# Nanobody swaps against ribosomal protein bS18

The target is small ribosomal subunit protein bS18 from Actinomycetes: MAPNPKGARKGVRTPRRKTNPLTARGITEVDWKDVTLLRTFISDRGKIRARRVTGLTGQQQRRVAVAIRNAREMALLPYPNSGRG

The starting nanobody, numbered sequentially along its chain: QVQLVESGGGLVQTGDSLRLSCAASGRTFSIRVMGWFRQAPGKERELVAAIHVKTGFTYYADFAKGRFTISRDNAKNMLYLRMSSLKPEDTAVYYCAAGTRRRRTPRPEAYKYWGQGTQVTVSS

The two are predicted to dock like this:
């Protein structure tokens, strides 16, 4: 009985998100006052969405996070709901 | 703990300017953010402008940009809203509000203290 090679090439790969929403809109500076834009990077529970979801570069992701913090301080965006107080 | 009292509302004509004032008293050291909200009949209360007490950062709703200016006098614990180029659409009760803590829910629920409101009416 020959060795039974499993269907080894059955790996399922989901393509990475390729659209960078800041680049696609021509946005070069992230403004904490742009609440509509920043909200798209926050989940329903108020958490900042992971980079794999946002499609941003590492640098863009960091700048978005800073902007969201500033907007939270201004009471414009929510803090996360999952606080263990 | 924090009391807010608005003044300066009234009846004006389209194109006029008006300055609203809000006096804060009580435990004012706890205030992190202050804002002006407005509510027209049959509409939800909406943010007009906000100012961060510590940094001085300001935020304006789109309808207010270029026409309204929020400012604060820290020594007097006064908040101001200078309104220019007023339109009939600006007719509303204007409220001063203050937030003292970070909140899960943003505006207006993030603001714990509210004034009684001052009426602004802009006629054609």
């Amino acid at each position: 009985m020959a060795p039974n090679p499993k269907g080894a090439r059955k790996g399922v790969r989901t393509p990475r998100r390729k659209t960078n929403p800041l680049t696609a809109r021509g946005i070069t500076e992230v403004d904490w006052k742009d609440v509509t834009l920043l909200r798209t990077f926050i989940s329903d529970r108020g958490k900042i969405r992971a980079r794999r979801v946002t499609g941003l570069t590492g640098q863009q992701q960091r700048r978005v996070a800073v902007a969201i913090r500033n907007a939270r301080e201004m009471a414009l965006l929510p803090y996360p709901n999952s606080g263990r107080g | 703990q924090v009391q807010l009292v608005e003044s300066g509302g009234g009846l004006v004509q389209t194109g006029d300017s008006l300055r609203l004032s809000c006096a804060a008293s009580g435990r004012t050291f706890s205030i992190r953010v202050m804002g002006w909200f407005r509510q027209a009949p049959g509409k939800e209360r909406e943010l007009v402008a906000a100012i961060h007490v510590k940094t001085g950062f300001t935020y304006y709703a789109d309808f207010a940009k270029g026409r309204f200016t929020i400012s604060r006098d820290n020594a007097k614990n006064m908040l101001y809203l200078r309104m220019s180029s007023l339109k009939p659409e600006d007719t509303a009760v204007y409220y001063c509000a203050a937030g003292t803590r970070r909140r899960r829910t943003p505006r207006p629920e993030a603001y714990k203290y509210w004034g009684q409101g001052t009426q602004v009416t802009v006629s054609s």

All structures and effects here are computed, not measured, with each effect drawn from comparing scores of predicted interfaces.

## T58->I and R101->D

The binder's T58, in CDR2, grazes target W32, K33 and M74, while R101, in CDR3, has no lasting contact. With both swapped, the candidate is inferior by the score. I58 and D101 make no new contacts, and binder R107 loses its backbone hydrogen bond to target A75. The charge reversal may disturb CDR3 indirectly.

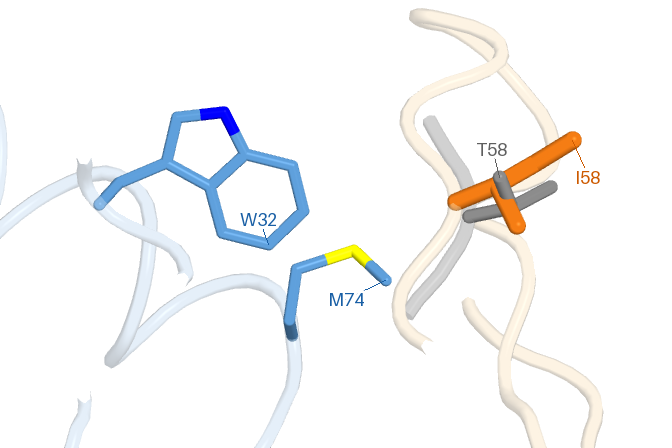
T58->I near target W32 and M74, with the old side chain gray, the new one orange and target residues blue. Dashes in these pictures mark polar contacts in a single prediction; the text follows the consensus of the predictions, so the two can differ.

## A50->E and T58->V

Both CDR2 positions lightly touch target M74, and T58 also brushes W32 and K33. Predicted binding is greatly reduced, and the nanobody has no reliable placement. A charged glutamate may fit poorly beside the nonpolar methionine, though valine could contribute.

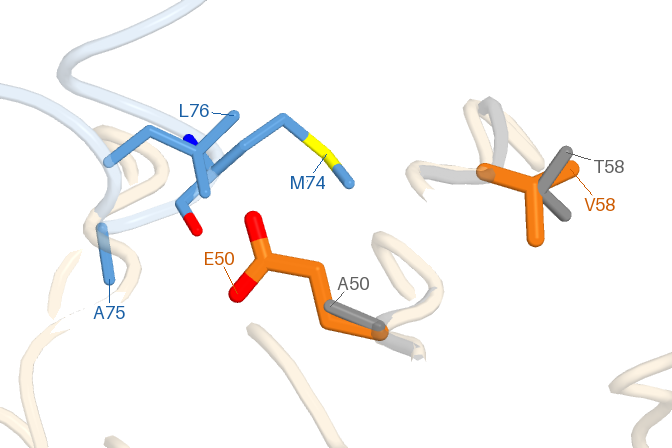
A50->E and T58->V laid onto the earlier pose, near target M74, A75 and L76.

## R102->L and R107->I

In CDR3, R102 forms a salt bridge with target E73 and both hydrogen-bonds to and rests against Y79. R107 lies against target L76 and shares a backbone hydrogen bond with A75. The predicted effect is strongly negative, leaving the binding mode uncertain. Leucine cannot supply R102's polar bonds, one plausible cause.

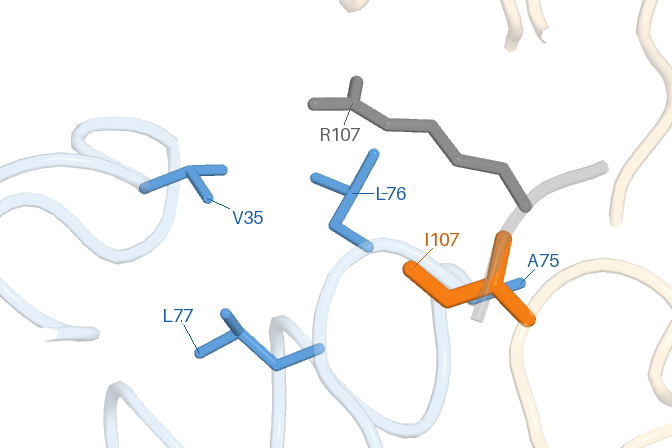
R107->I beside target V35, A75, L76 and L77.

## F57->I and R102->L

The F57 ring in CDR2 sits against target W32 and M74, and R102 engages E73 and Y79. This pair is expected to hurt badly, and no dependable complex emerges. The recurrence of L102 casts suspicion on it, but neither swap is tested alone.

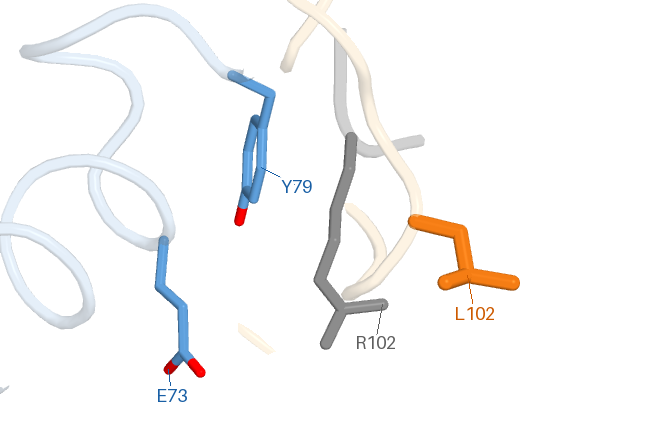
R102->L beside target E73 and Y79.

## T58->D and Y59->S

Next to the marginal T58, binder Y59 covers target W32, K33, V35 and L76. The candidate is far inferior by the score, with no trustworthy pose. Serine is probably too small to cover this largely nonpolar patch, and aspartate adds a charge nearby.

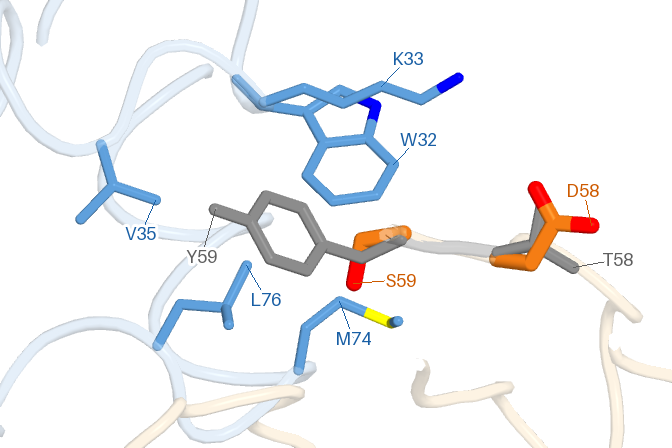
T58->D and Y59->S laid onto the earlier pose, near target W32, K33, V35, M74 and L76.

## Y59->I and R102->I

These swaps replace the binder's ring on the target's W32 patch and its arginine at E73 and Y79. They are predicted to be very harmful, and the docking becomes uncertain. Isoleucine offers neither a flat aromatic face nor a charge, so either loss could matter.

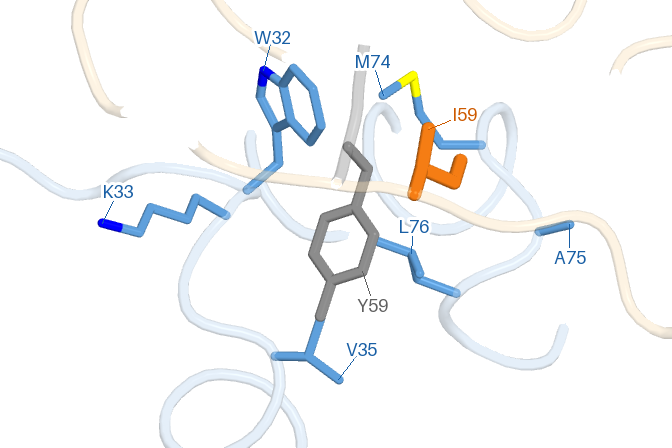
Y59->I among target W32, K33, V35, M74, A75 and L76.

## R104->S and Y111->V

In CDR3, R104 leans on target N81 and hydrogen-bonds to its backbone, while Y111 rests on A75. Predicted binding is sharply reduced, without a credible pose to inspect. Both side chains shrink, and valine may be too short to reach A75.

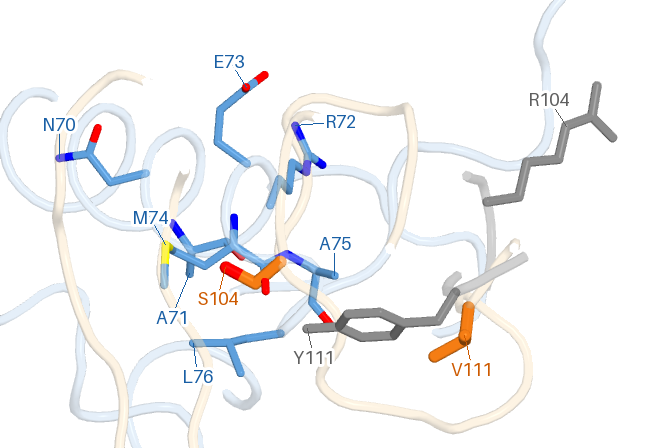
R104->S and Y111->V laid onto the earlier pose, near target N70 through L76.

## Y59->W and G99->I

Binder Y59 spans target W32, K33, V35 and L76, whereas G99 in CDR3 makes no consistent contact. The predicted effect is positive, and this candidate, with both swaps, becomes the current lead.

W59 keeps those contacts and adds a hydrogen bond to the target's K33 backbone, while I99 just reaches A75. Binder R104 gains a backbone hydrogen bond with target Y79, and F57 loses its packing against M74. Tryptophan's broad ring and NH donor plausibly suit this patch, although I99 may share the credit.

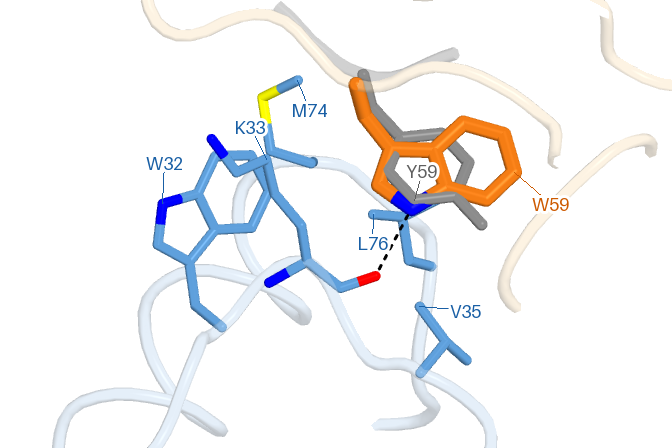
Y59->W among target W32, K33, V35, M74 and L76.

## W59->R and Y111->F

In the current lead, W59 covers the target's W32 patch and bonds to the K33 backbone, and Y111 only skims M74. The candidate is much inferior by the score, and its placement is unreliable. Arginine removes the ring and puts a positive charge near target K33, a likelier cause than the lost hydroxyl at 111.

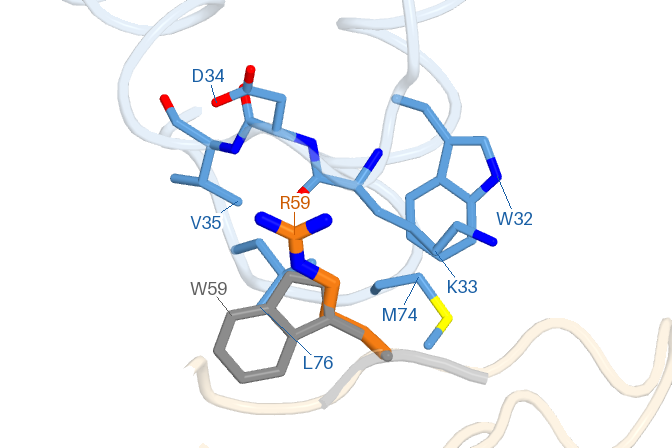
W59->R laid onto the earlier pose, near target W32, K33, D34, V35, M74 and L76.

## A50->G and P106->V

Binder A50 grazes target M74, and P106 in CDR3 nestles against A75, L76, L77 and P78. Together the swaps are expected to hurt severely, and they yield no convincing complex. Both could loosen the backbone, with valine perhaps adding too little contact to compensate.

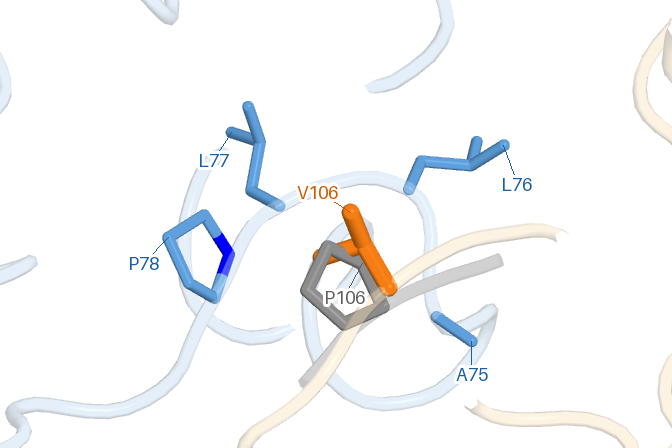
P106->V beside target A75, L76, L77 and P78.

## A50->T and R104->M

A50 sits at the edge of target M74, while R104 touches N81 and bonds backbone to backbone with Y79. Predicted binding is reduced. T50 brushes M74 and L76, but M104 holds no stable contact. Binder R102 loses its E73 salt bridge and Y79 packing, and R107 its bond to A75, suggesting that CDR3 has shifted.

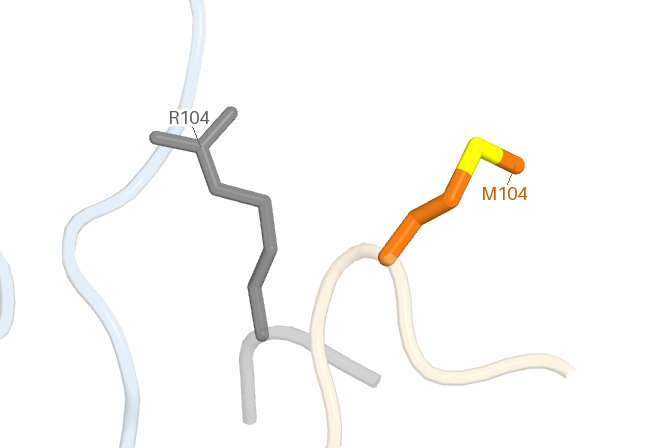
R104->M, with the old binder laid onto the new pose and no target residue close enough to draw.

## F57->N and R104->S

Binder F57 now rests only on target W32, and R104 meets Y79 and N81. The pair is predicted to be roughly harmless, and the current lead stays.

N57 still lies against W32, S104 grazes Y79, and binder R103 takes up packing on Y79 as R102 gives it up. Binder R32 and R102 both lose salt bridges to target E73, and the contacts do not explain why this costs so little. S104 can be tolerated, which hints that V111 drove its earlier setback.

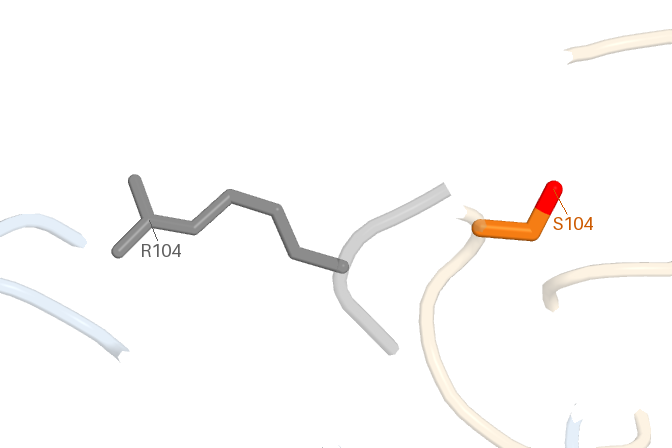
R104->S, with the old binder laid onto the new pose and no target residue near enough to show.

## T55->S and W59->Y

T55 in CDR2 has no persistent contact, while W59 covers target W32, K33, V35 and L76 and bonds to the K33 backbone. The predicted effect is heavily negative, and no pose is well supported. Losing that bond may contribute, but tyrosine served in the starting design, so S55 or the combination with I99 may also matter.

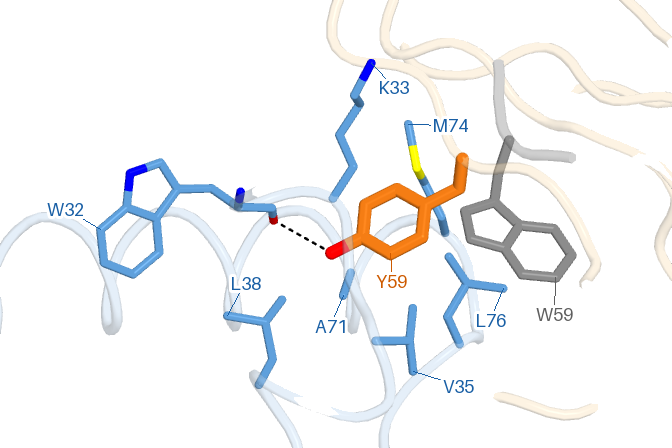
W59->Y among target W32, K33, V35, L38, A71, M74 and L76.

## T58->M and I99->Y

Both binder residues make only glancing contact, T58 with target W32, K33 and M74, and I99 with A75. Predicted binding is improved, so the current lead takes on both swaps.

M58 remains peripheral, but Y99 packs against A75, making its larger ring the likelier contributor. Binder V33 now meets target M74, Y111 returns to A75, and the backbone bond to Y79 passes from R104 to R103. Binder P106 leaves L76, and R107 loses its bond to A75.

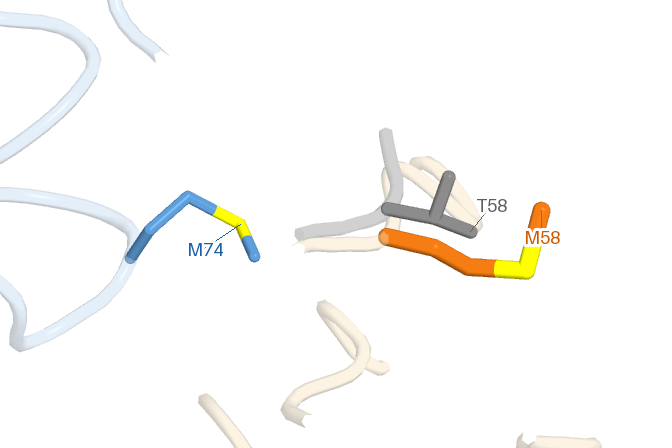
T58->M beside target M74.

## R104->P and P106->Q

Binder R104 now lies against target N81 and hydrogen-bonds to N81 and S82, while P106 contacts only P78. This candidate is far inferior by the score. P104 rests on Y79, Q106 scarcely reaches P80, and binder R103 loses its backbone bond to Y79. Moving the proline may reshape the loop, and polar glutamine probably suits the nonpolar surface poorly.

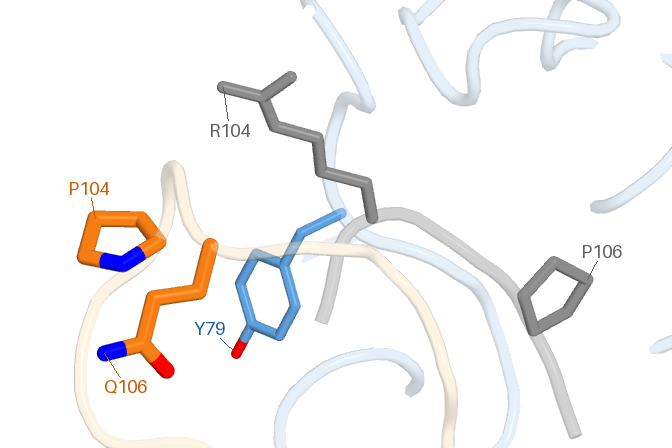
R104->P and P106->Q near target Y79, with the old binder laid onto the new pose.

## R104->S and P106->W

The current lead's R104 bonds to target N81 and S82, and its P106 sits on P78. The swaps are predicted to be helpful, and both are carried forward.

S104 keeps contact with N81 without those hydrogen bonds. W106 spreads across target V35, R39, L77 and P78, and binder V33 gains contact with A75. The wide ring probably fills space that proline leaves open, though the two swaps are not separated.

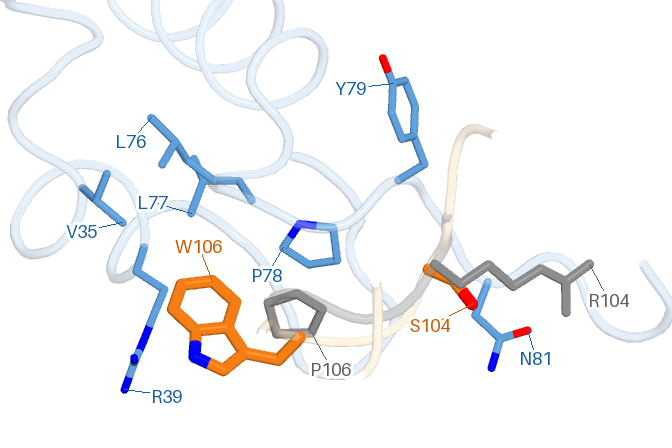
R104->S and P106->W among target V35, R39, L76, L77, P78, Y79 and N81.

## What bS18 wants from a binder

The best design overall carries T58->M, Y59->W, G99->Y, R104->S and P106->W. It is far superior to the start by the score, and its interface is predicted with confidence.

Its sequence is: QVQLVESGGGLVQTGDSLRLSCAASGRTFSIRVMGWFRQAPGKERELVAAIHVKTGFMWYADFAKGRFTISRDNAKNMLYLRMSSLKPEDTAVYYCAAYTRRRSTWRPEAYKYWGQGTQVTVSS

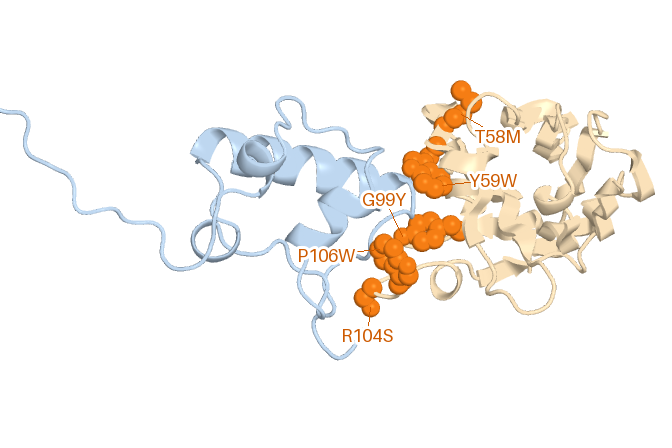
The whole final complex, with the target pale blue, the binder pale orange and side chains that differ from the start as orange spheres.

The predictions favor large aromatic side chains on the target's mostly nonpolar surfaces. Binder W59 covers W32, K33, V35 and L76 and bonds to the K33 backbone, while W106 covers V35, R39, L77 and P78. Binder Y99 and Y111 meet target A75, with V33 and H52 against M74 and F57 against W32.

The modelled polar contacts come from binder arginines: R32 and R102 pair with target E73, R102 also engages Y79, and R103 bonds to Y79 through its backbone. Position 104 can be a small serine, and 57 can tolerate asparagine.

The predictions argue against replacing W59, putting an aliphatic residue at 102, changing A50 or Y111, or using valine or glutamine at 106. Because every candidate pairs two swaps, these preferences remain inferences about individual positions.